# Editing a minibinder against a sulfur carrier protein

The surface this binder covers is a largely hydrophobic patch of strands and loops, with charged residues around its rim. It belongs to the target, the molybdopterin synthase sulfur carrier subunit from Agaricomycotina. All structures and binding outcomes described here are computed, not measured.

Target sequence: MKPITVLYFASIRTHLGIEQESFPAPSTLSKVKAEIVSRHPDDKTKSILEGCMWSVGDEMADEDEDGDKEIKGGVVVAVIPPVSGG

Starting binder: SVAARFQAQAEEVIADFPPHMREQGREVVRVMREKVREAAEEAGEEGMSAAARRRLLKMGMRALMRFHKKFRDGEEVDPVEYRAFMDELRQ

Predicted structure:
Amino acid sequence: MKPITVLYFASIRTHLGIEQESFPAPSTLSKVKAEIVSRHPDDKTKSILEGCMWSVGDEMADEDEDGDKEIKGGVVVAVIPPVSGG
Amino acid sequence: SVAARFQAQAEEVIADFPPHMREQGREVVRVMREKVREAAEEAGEEGMSAAARRRLLKMGMRALMRFHKKFRDGEEVDPVEYRAFMDELRQ
């Protein structure tokens, strides 16, 4: 089964030093976010993720509304934090 | 503000576009900010909620992510398709 690919933008890309990362499929946005934090457990990663915008496939996603929706293999998830890291 | 945050996030996505496509990305941002301004004017004294602003601006971000996917896949954006898409956004 194809993995889920997470694309990192802006400050999260810079902080992690990677442009993308593969995750097991199927999953959900909540599980993907939790797994990112698990793999990168520093406080800055957690902080950046709380302020970001997400996309799943061709749609924008909201953690509160879309967190439990299934994400199939081969789907791309984008993490788009604001420019200012503060 | 919601609009300033959108601008910042959109610019980060646009920075990943091929150089020759970045102005098109900026046009999406301008159109969406104009739509928000127009909707806020129509809302009058009651104003436009933050949630309503976010919903409108998400339309723009979805468009930018759709373009980003095409470029990541090695595809080009057809000028005719682009113009039709922008006309739809302006509605």
């Amino acid at each position: 089964m194809k993995p889920i690919t997470v694309l990192y933008f802006a400050s999260i890309r810079t902080h992690l030093g990677i442009e993308q990362e593969s995750f097991p499929a199927p999953s959900t946005l909540s599980k993907v976010k939790a797994e990112i934090v698990s793999r990168h457990p520093d406080d800055k990663t957690k902080s950046i993720l709380e302020g970001c915008m997400w996309s799943v496939g061709d749609e924008m996603a909201d953690e509160d509304e879309d967190g439990d929706k299934e994400i199939k293999g081969g789907v791309v998830v984008a993490v788009i934090p604001p420019v200012s890291g503060g | 503000s919601v609009a300033a945050r959108f601008q910042a996030q959109a610019e980060e996505v646009i920075a990943d576009f091929p150089p020759h496509m970045r102005e098109q990305g900026r046009e999406v941002v301008r159109v969406m900010r104009e739509k928000v301004r127009e909707a806020a004017e129509e809302a009058g004294e009651e104003g436009m909620s933050a949630a309503a602003r976010r919903r409108l601006l998400k339309m723009g971000m979805r468009a930018l992510m759709r373009f980003h996917k095409k470029f990541r896949d090695g595809e080009e954006v057809d000028p005719v398709e682009y113009r039709a898409f922008m006309d739809e956004l302006r509605q």

The 91-residue binder lays helices 1 and 3 across target Phe9, Met53, Met60 and Ile80. Each mutant carries one edit to the binder and is compared with the parent, the best design so far.

## 1. Valine 13 to leucine

Binder Val13, in helix 1, rests against target Phe9 and Ile80. Is a leucine mutant worth making for tighter binding?

No, predicted binding is far worse, and the parent stays. No reliable bound arrangement emerges, perhaps because the larger side chain crowds a snug site.

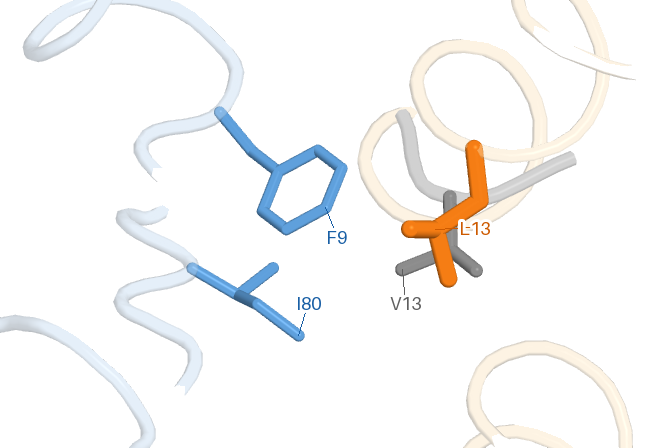
Valine 13 to leucine near target Phe9 and Ile80, with the old side chain gray, the new one orange and target residues blue. Each close-up shows one of several predicted models, with close polar atoms joined by dashes; a bond that most other predictions lack is treated as absent in the text.

## 2. Arginine 5 to leucine

Binder Arg5, in helix 1, hydrogen-bonds to the backbone of target Gly51. Would leucine loosen the grip?

No, the predicted grip tightens, and this mutant becomes the parent. Leu5 only grazes target Val83, but the binder shifts. Its Asp16 gains a hydrogen bond to the backbone of target Ala10, and its Gln9 switches backbone partners from target Ile80 to Pro81. The benefit may come from this reseating.

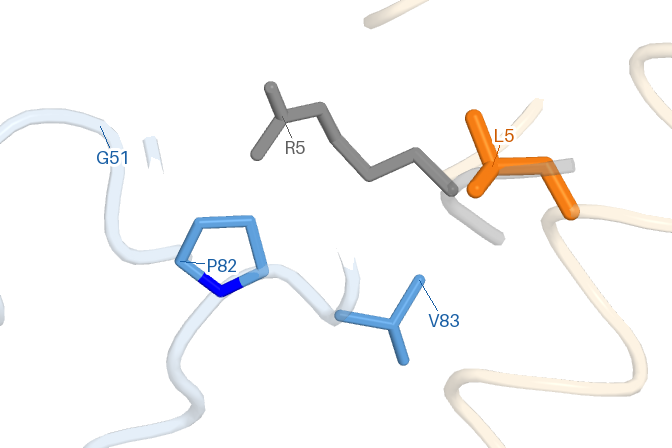
Arginine 5 to leucine, with target Gly51, Pro82 and Val83.

## 3. Glutamine 9 to methionine

Binder Gln9, in helix 1, touches target Ile80 and hydrogen-bonds to the Pro81 backbone. Does methionine send binding up, down or leave it flat?

Sharply down, in the prediction, so the parent stays. Met9 contacts target Met53, Ile80 and Pro82, but these hydrophobic contacts apparently cannot replace the amide's hydrogen bond. Binder Asp16 also loses its bond to target Ala10.

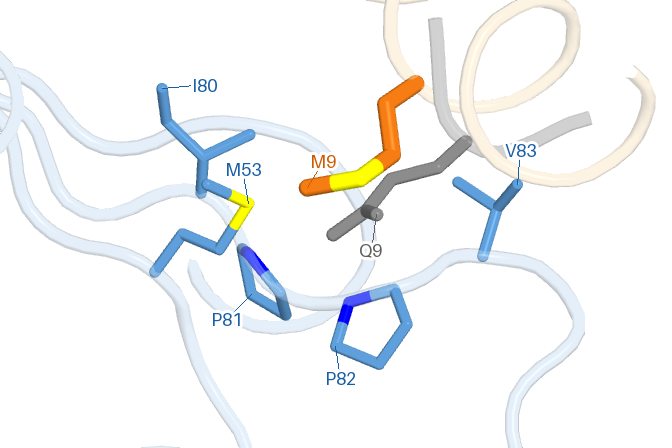
Glutamine 9 to methionine, with target Met53 and Ile80 through Val83.

## 4. Arginine 66 to asparagine

Binder Arg66, in helix 3, just brushes target Asp58. Is binding gained or reduced with asparagine?

Predicted binding is greatly reduced, and the edit is dropped. The mutant has no dependable placement. So faint a contact hardly explains this, though attraction to the target's acidic rim may matter.

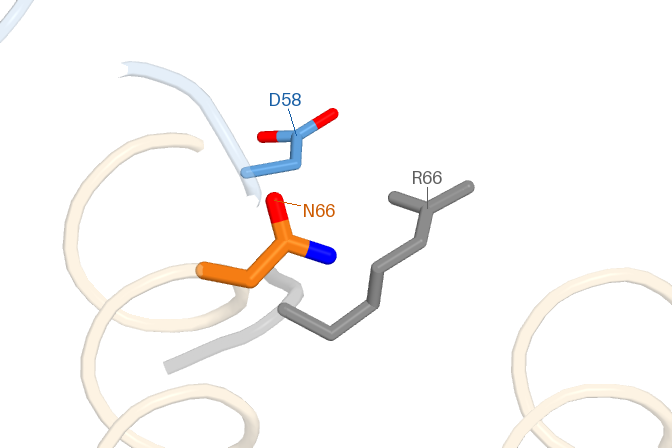
Arginine 66 to asparagine, overlaid on the parent's pose beside target Asp58.

## 5. Leucine 57 to lysine

Binder Leu57, in helix 3, makes only glancing contact with target Met53. What is the verdict on lysine: tighter, looser or the same?

Tighter, as modelled, and the edit is carried forward. Lys57 hydrogen-bonds to the backbone of the target's terminal Gly86, while binder Gln9 regains its bond to target Ile80. Either bond could contribute.

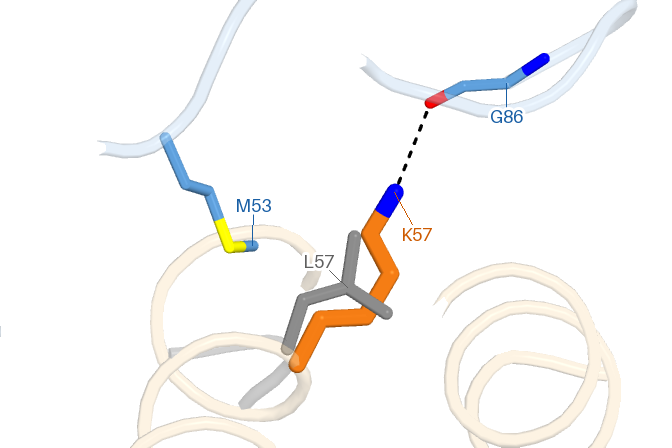
Leucine 57 to lysine, with target Met53 and Gly86.

## 6. Glutamine 9 to isoleucine

Binder Gln9 now lies against target Met53 and Ile80 and bonds to the Ile80 and Pro81 backbone. Which way does isoleucine move binding?

Steeply downward, by prediction, so the parent stays. No convincing complex forms, plausibly because this branched hydrocarbon side chain cannot donate hydrogen bonds.

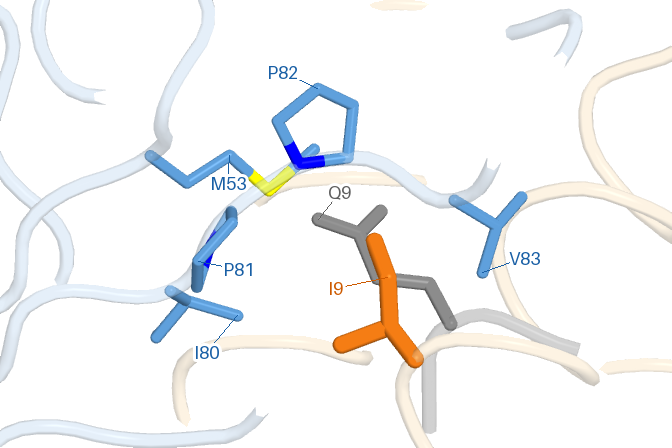
Glutamine 9 to isoleucine, overlaid on the parent's pose near target Met53, Ile80 and Pro81.

## 7. Glutamine 9 to phenylalanine

Binder Gln9 holds the same stretch of target backbone. Is a phenylalanine mutant worth synthesizing?

No, it is expected to bind far worse and is set aside. Its placement is uncertain. The ring adds bulk and, like methionine and isoleucine, lacks the amide this site seems to need.

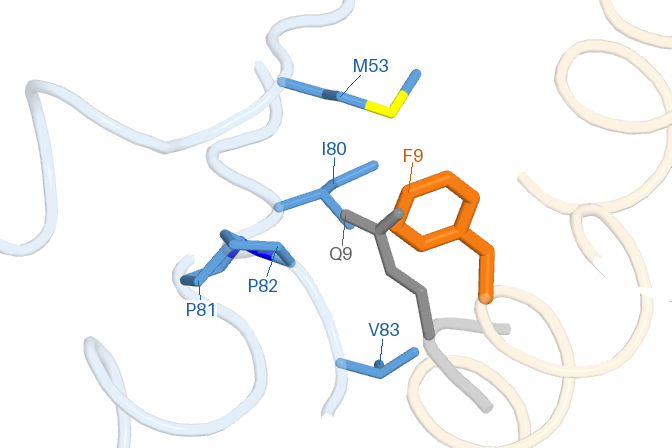
Glutamine 9 to phenylalanine, with target Met53 and Ile80 through Val83.

## 8. Aspartate 16 to glutamate

Binder Asp16, in helix 1, touches target Phe9, forms a salt bridge with target Arg13 and bonds to the backbone of target Ala10. Would glutamate lose grip?

Yes, the modelled grip loosens greatly, and the parent stays. Glu16 keeps the packing and salt bridge but loses the backbone bond. Charge alone seems insufficient, and the extra methylene probably misplaces the carboxylate.

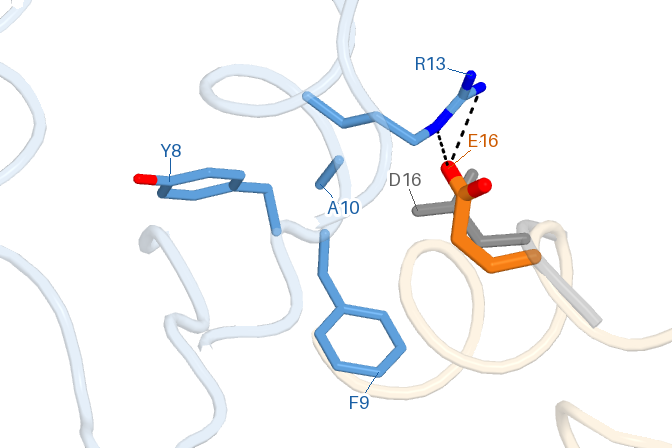
Aspartate 16 to glutamate, with target Phe9, Ala10 and Arg13.

## 9. Aspartate 16 to phenylalanine

With phenylalanine replacing binder Asp16 beside target Phe9, Ala10 and Arg13, is binding up, down or flat?

Predicted binding is far down, so aspartate stays. The mutant finds no trustworthy fit, likely because the ring supplies neither the salt bridge nor the backbone bond.

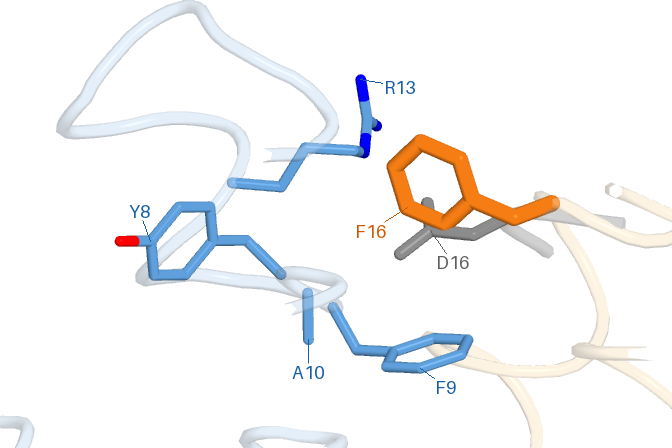
Aspartate 16 to phenylalanine, overlaid on the parent's pose near target Phe9, Ala10 and Arg13.

## 10. Arginine 66 to tryptophan

In this parent, binder Arg66 forms a salt bridge with target Asp58. Is binding gained or reduced with tryptophan?

Reduced, as computed, and the parent stays. Trp66 makes no lasting target contact. Despite new contacts elsewhere, binder Gln9 and Arg54 lose their backbone bonds to target Ile80 and Cys52, respectively. As with asparagine, removing the positive charge may be the cost.

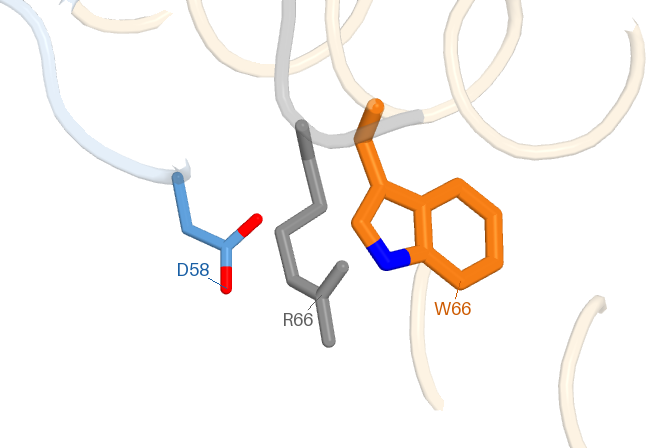
Arginine 66 to tryptophan, with target Asp58.

## 11. Glutamate 12 to arginine

Binder Glu12, in helix 1, leans on target Val83. Does arginine make binding tighter, looser or the same?

Much looser, by prediction, and the edit is dropped. No reliable complex is available to show why. The longer, positive side chain might crowd the site or repel target Arg13.

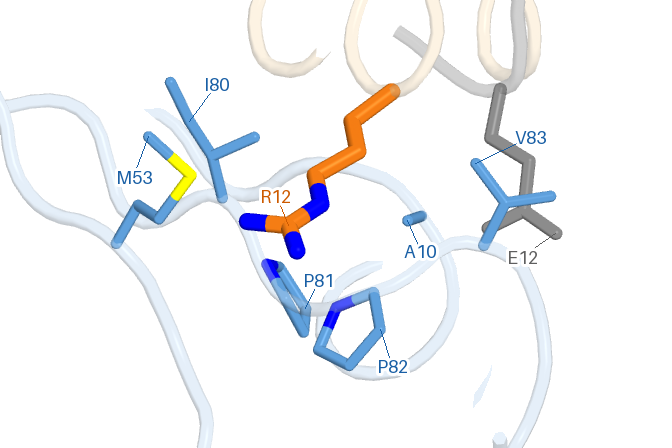
Glutamate 12 to arginine, with target Ala10, Met53 and Ile80 through Val83.

## 12. Lysine 57 to alanine

Binder Lys57 hydrogen-bonds to the backbone of target Gly86. In which direction does alanine take binding?

Far downward, as modelled, so lysine stays. The mutant's position on the target is unresolved. Leucine also lacked that bond, so the loss of side-chain bulk may matter too.

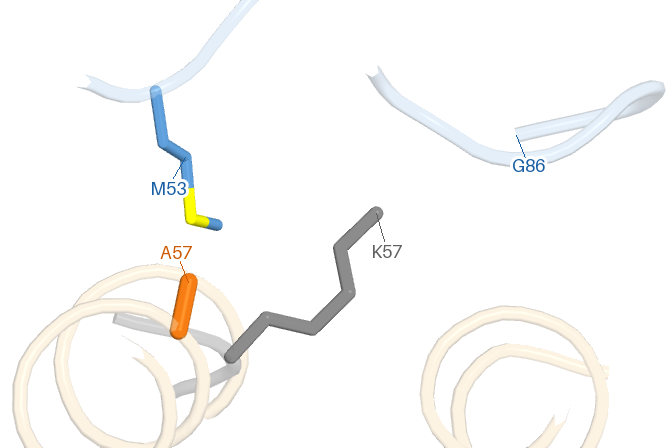
Lysine 57 to alanine, overlaid on the parent's pose near target Met53 and Gly86.

## 13. Glycine 74 to glutamine

Binder Gly74 sits in a loop without consistent target contact. Is a glutamine mutant worth making?

Yes, predicted binding is far better, and it becomes the parent. Gln74 also stays off the target. Elsewhere, binder Phe17 meets target Phe9, binder Met65 trades target Met60 for Ser55, and binder Arg62 bonds to the backbone of target Asp58. Binder Arg66 loses its salt bridge, and binder Arg72 a backbone bond. The effect looks indirect, perhaps from restraining a flexible loop.

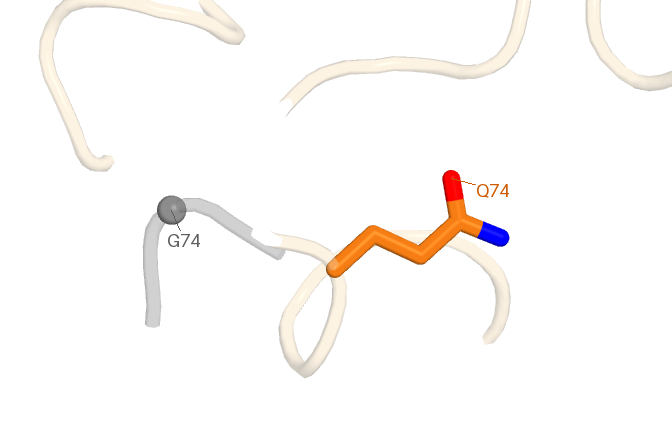
Glycine 74 to glutamine, with the old binder overlaid on the new pose and no target residue close enough to draw.

## 14. Arginine 54 to glutamine

Binder Arg54, in helix 3, bonds to the backbone of target Cys52 and pairs with target Asp62. Would glutamine weaken the grip?

No, the predicted grip is about the same, and the parent is kept. Gln54 merely skims target Met53. The lost polar contacts may be worth little because water competes for them.

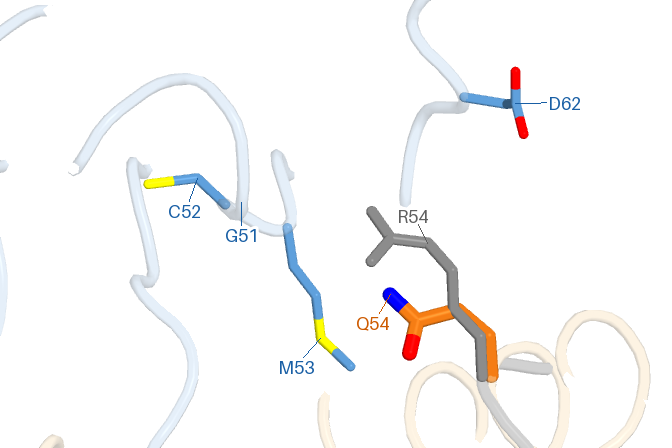
Arginine 54 to glutamine, with target Cys52, Met53 and Asp62.

## 15. Phenylalanine 17 to methionine

Binder Phe17, in a loop, sits against target Phe9. Is binding up, down or flat with methionine?

Essentially flat, as computed, so the parent stays. Met17 has no persistent target contact, while binder Glu12 picks up target Ala10. The contact between the rings appears dispensable.

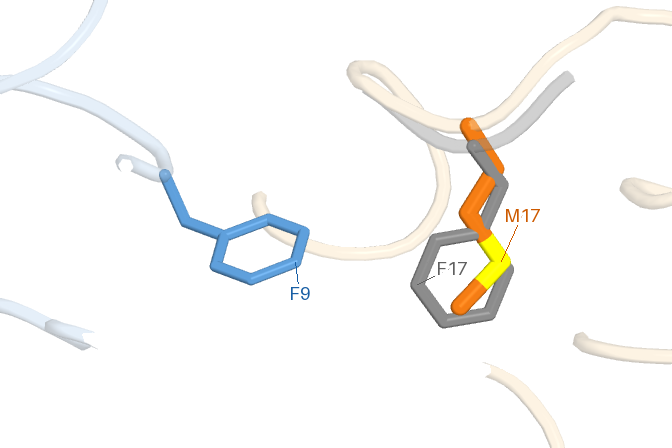
Phenylalanine 17 to methionine, with target Phe9.

## 16. Lysine 57 to methionine

Binder Lys57 now only grazes target Met53. Is binding gained or reduced with methionine?

Neither: predicted binding is about unchanged, and lysine stays. Met57 makes the same faint contact, and binder Lys58 loses its packing against target Met53. Set beside alanine, this suggests that length matters more than charge, although the parents differ.

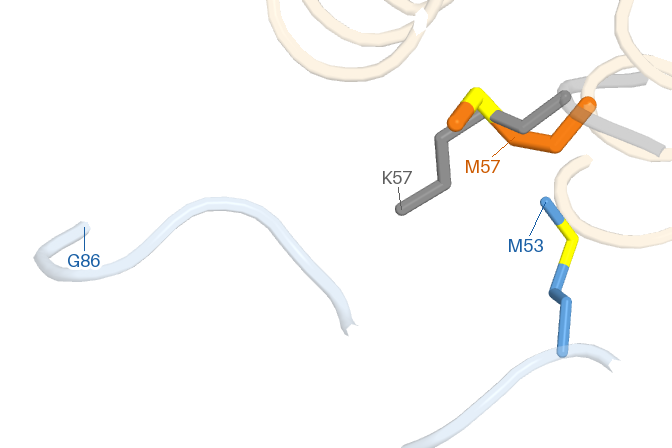
Lysine 57 to methionine, with target Met53 and Gly86.

## 17. Lysine 69 to aspartate

Binder Lys69, in helix 3, forms a salt bridge with target Asp58. What is the verdict on aspartate: tighter, looser or the same?

About the same, by prediction, and the parent is kept. Asp69 sits against the like-charged target Asp58. However, among other shifts, binder Arg66 regains its salt bridge to that residue, possibly offsetting the repulsion.

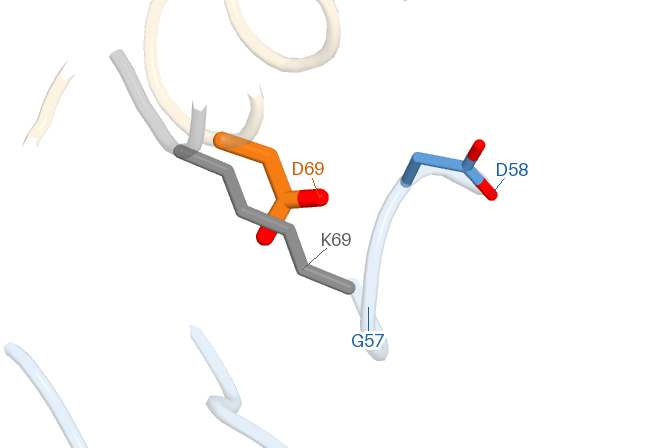
Lysine 69 to aspartate, with target Gly57 and Asp58.

## 18. Arginine 54 to asparagine

Binder Arg54 still engages target Cys52 and Asp62. Which way does asparagine move binding?

Neither way appreciably, as modelled, so the parent stays. Asn54 only brushes target Met53, again suggesting that arginine's contacts here are optional.

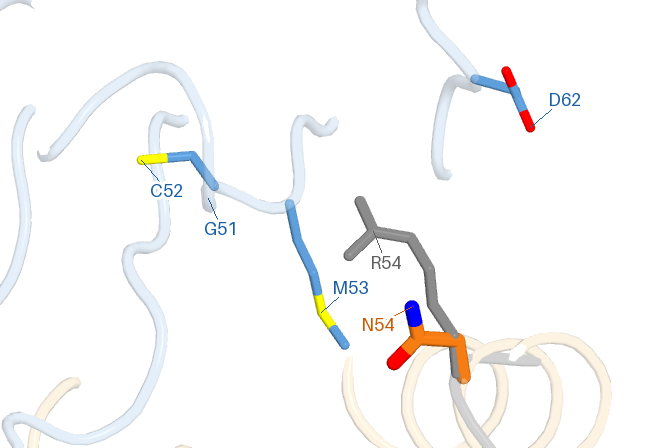
Arginine 54 to asparagine, with target Cys52, Met53 and Asp62.

## 19. Methionine 65 to proline

Binder Met65, in helix 3, nestles against target Phe9, Ser55 and Ile80. Is a proline mutant worth synthesizing?

No, expected binding is far worse, and the edit is dropped. Pro65 touches target Ser55 and Met60 but misses Phe9 and Ile80. Proline probably distorts the helix as well as giving up central hydrophobic packing.

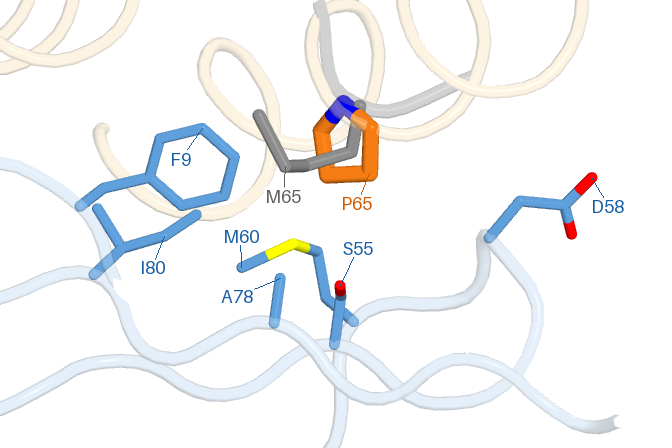
Methionine 65 to proline, with target Phe9, Ser55, Met60 and Ile80.

## What does this target want from a binder?

The best design combines arginine 5 to leucine, leucine 57 to lysine and glycine 74 to glutamine. It is predicted to bind far better than the start, with a confidently modelled interface.

Final binder: SVAALFQAQAEEVIADFPPHMREQGREVVRVMREKVREAAEEAGEEGMSAAARRRLKKMGMRALMRFHKKFRDQEEVDPVEYRAFMDELRQ

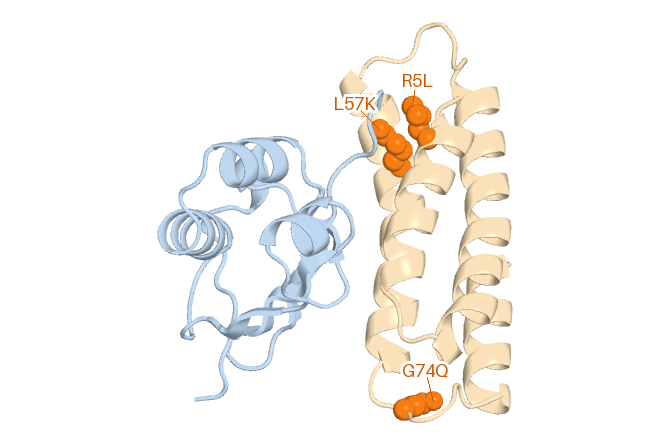
The final complex, with the target pale blue, the binder pale orange and side chains that differ from the start as orange spheres.

On binder helix 1, the predictions favor a precise fit: Gln9 for the backbone at target Ile80 and Pro81, short acidic Asp16 for target Ala10 and Arg13, and compact Val13 against target Phe9.

On helix 3, they favor flexible, hydrophobic Met65 over the central patch, alongside the untested Met61. They also favor a long side chain at 57 and positive Arg66 near target Asp58. Away from the main contacts, the binder does better with Leu5 and Gln74, while its positions 17, 54 and 69 tolerate the replacements tried.

The predictions argue against hydrophobic replacements at binder position 9, larger residues at 13 or 16, arginine at 12, alanine at 57, proline at 65 and loss of the charge at 66.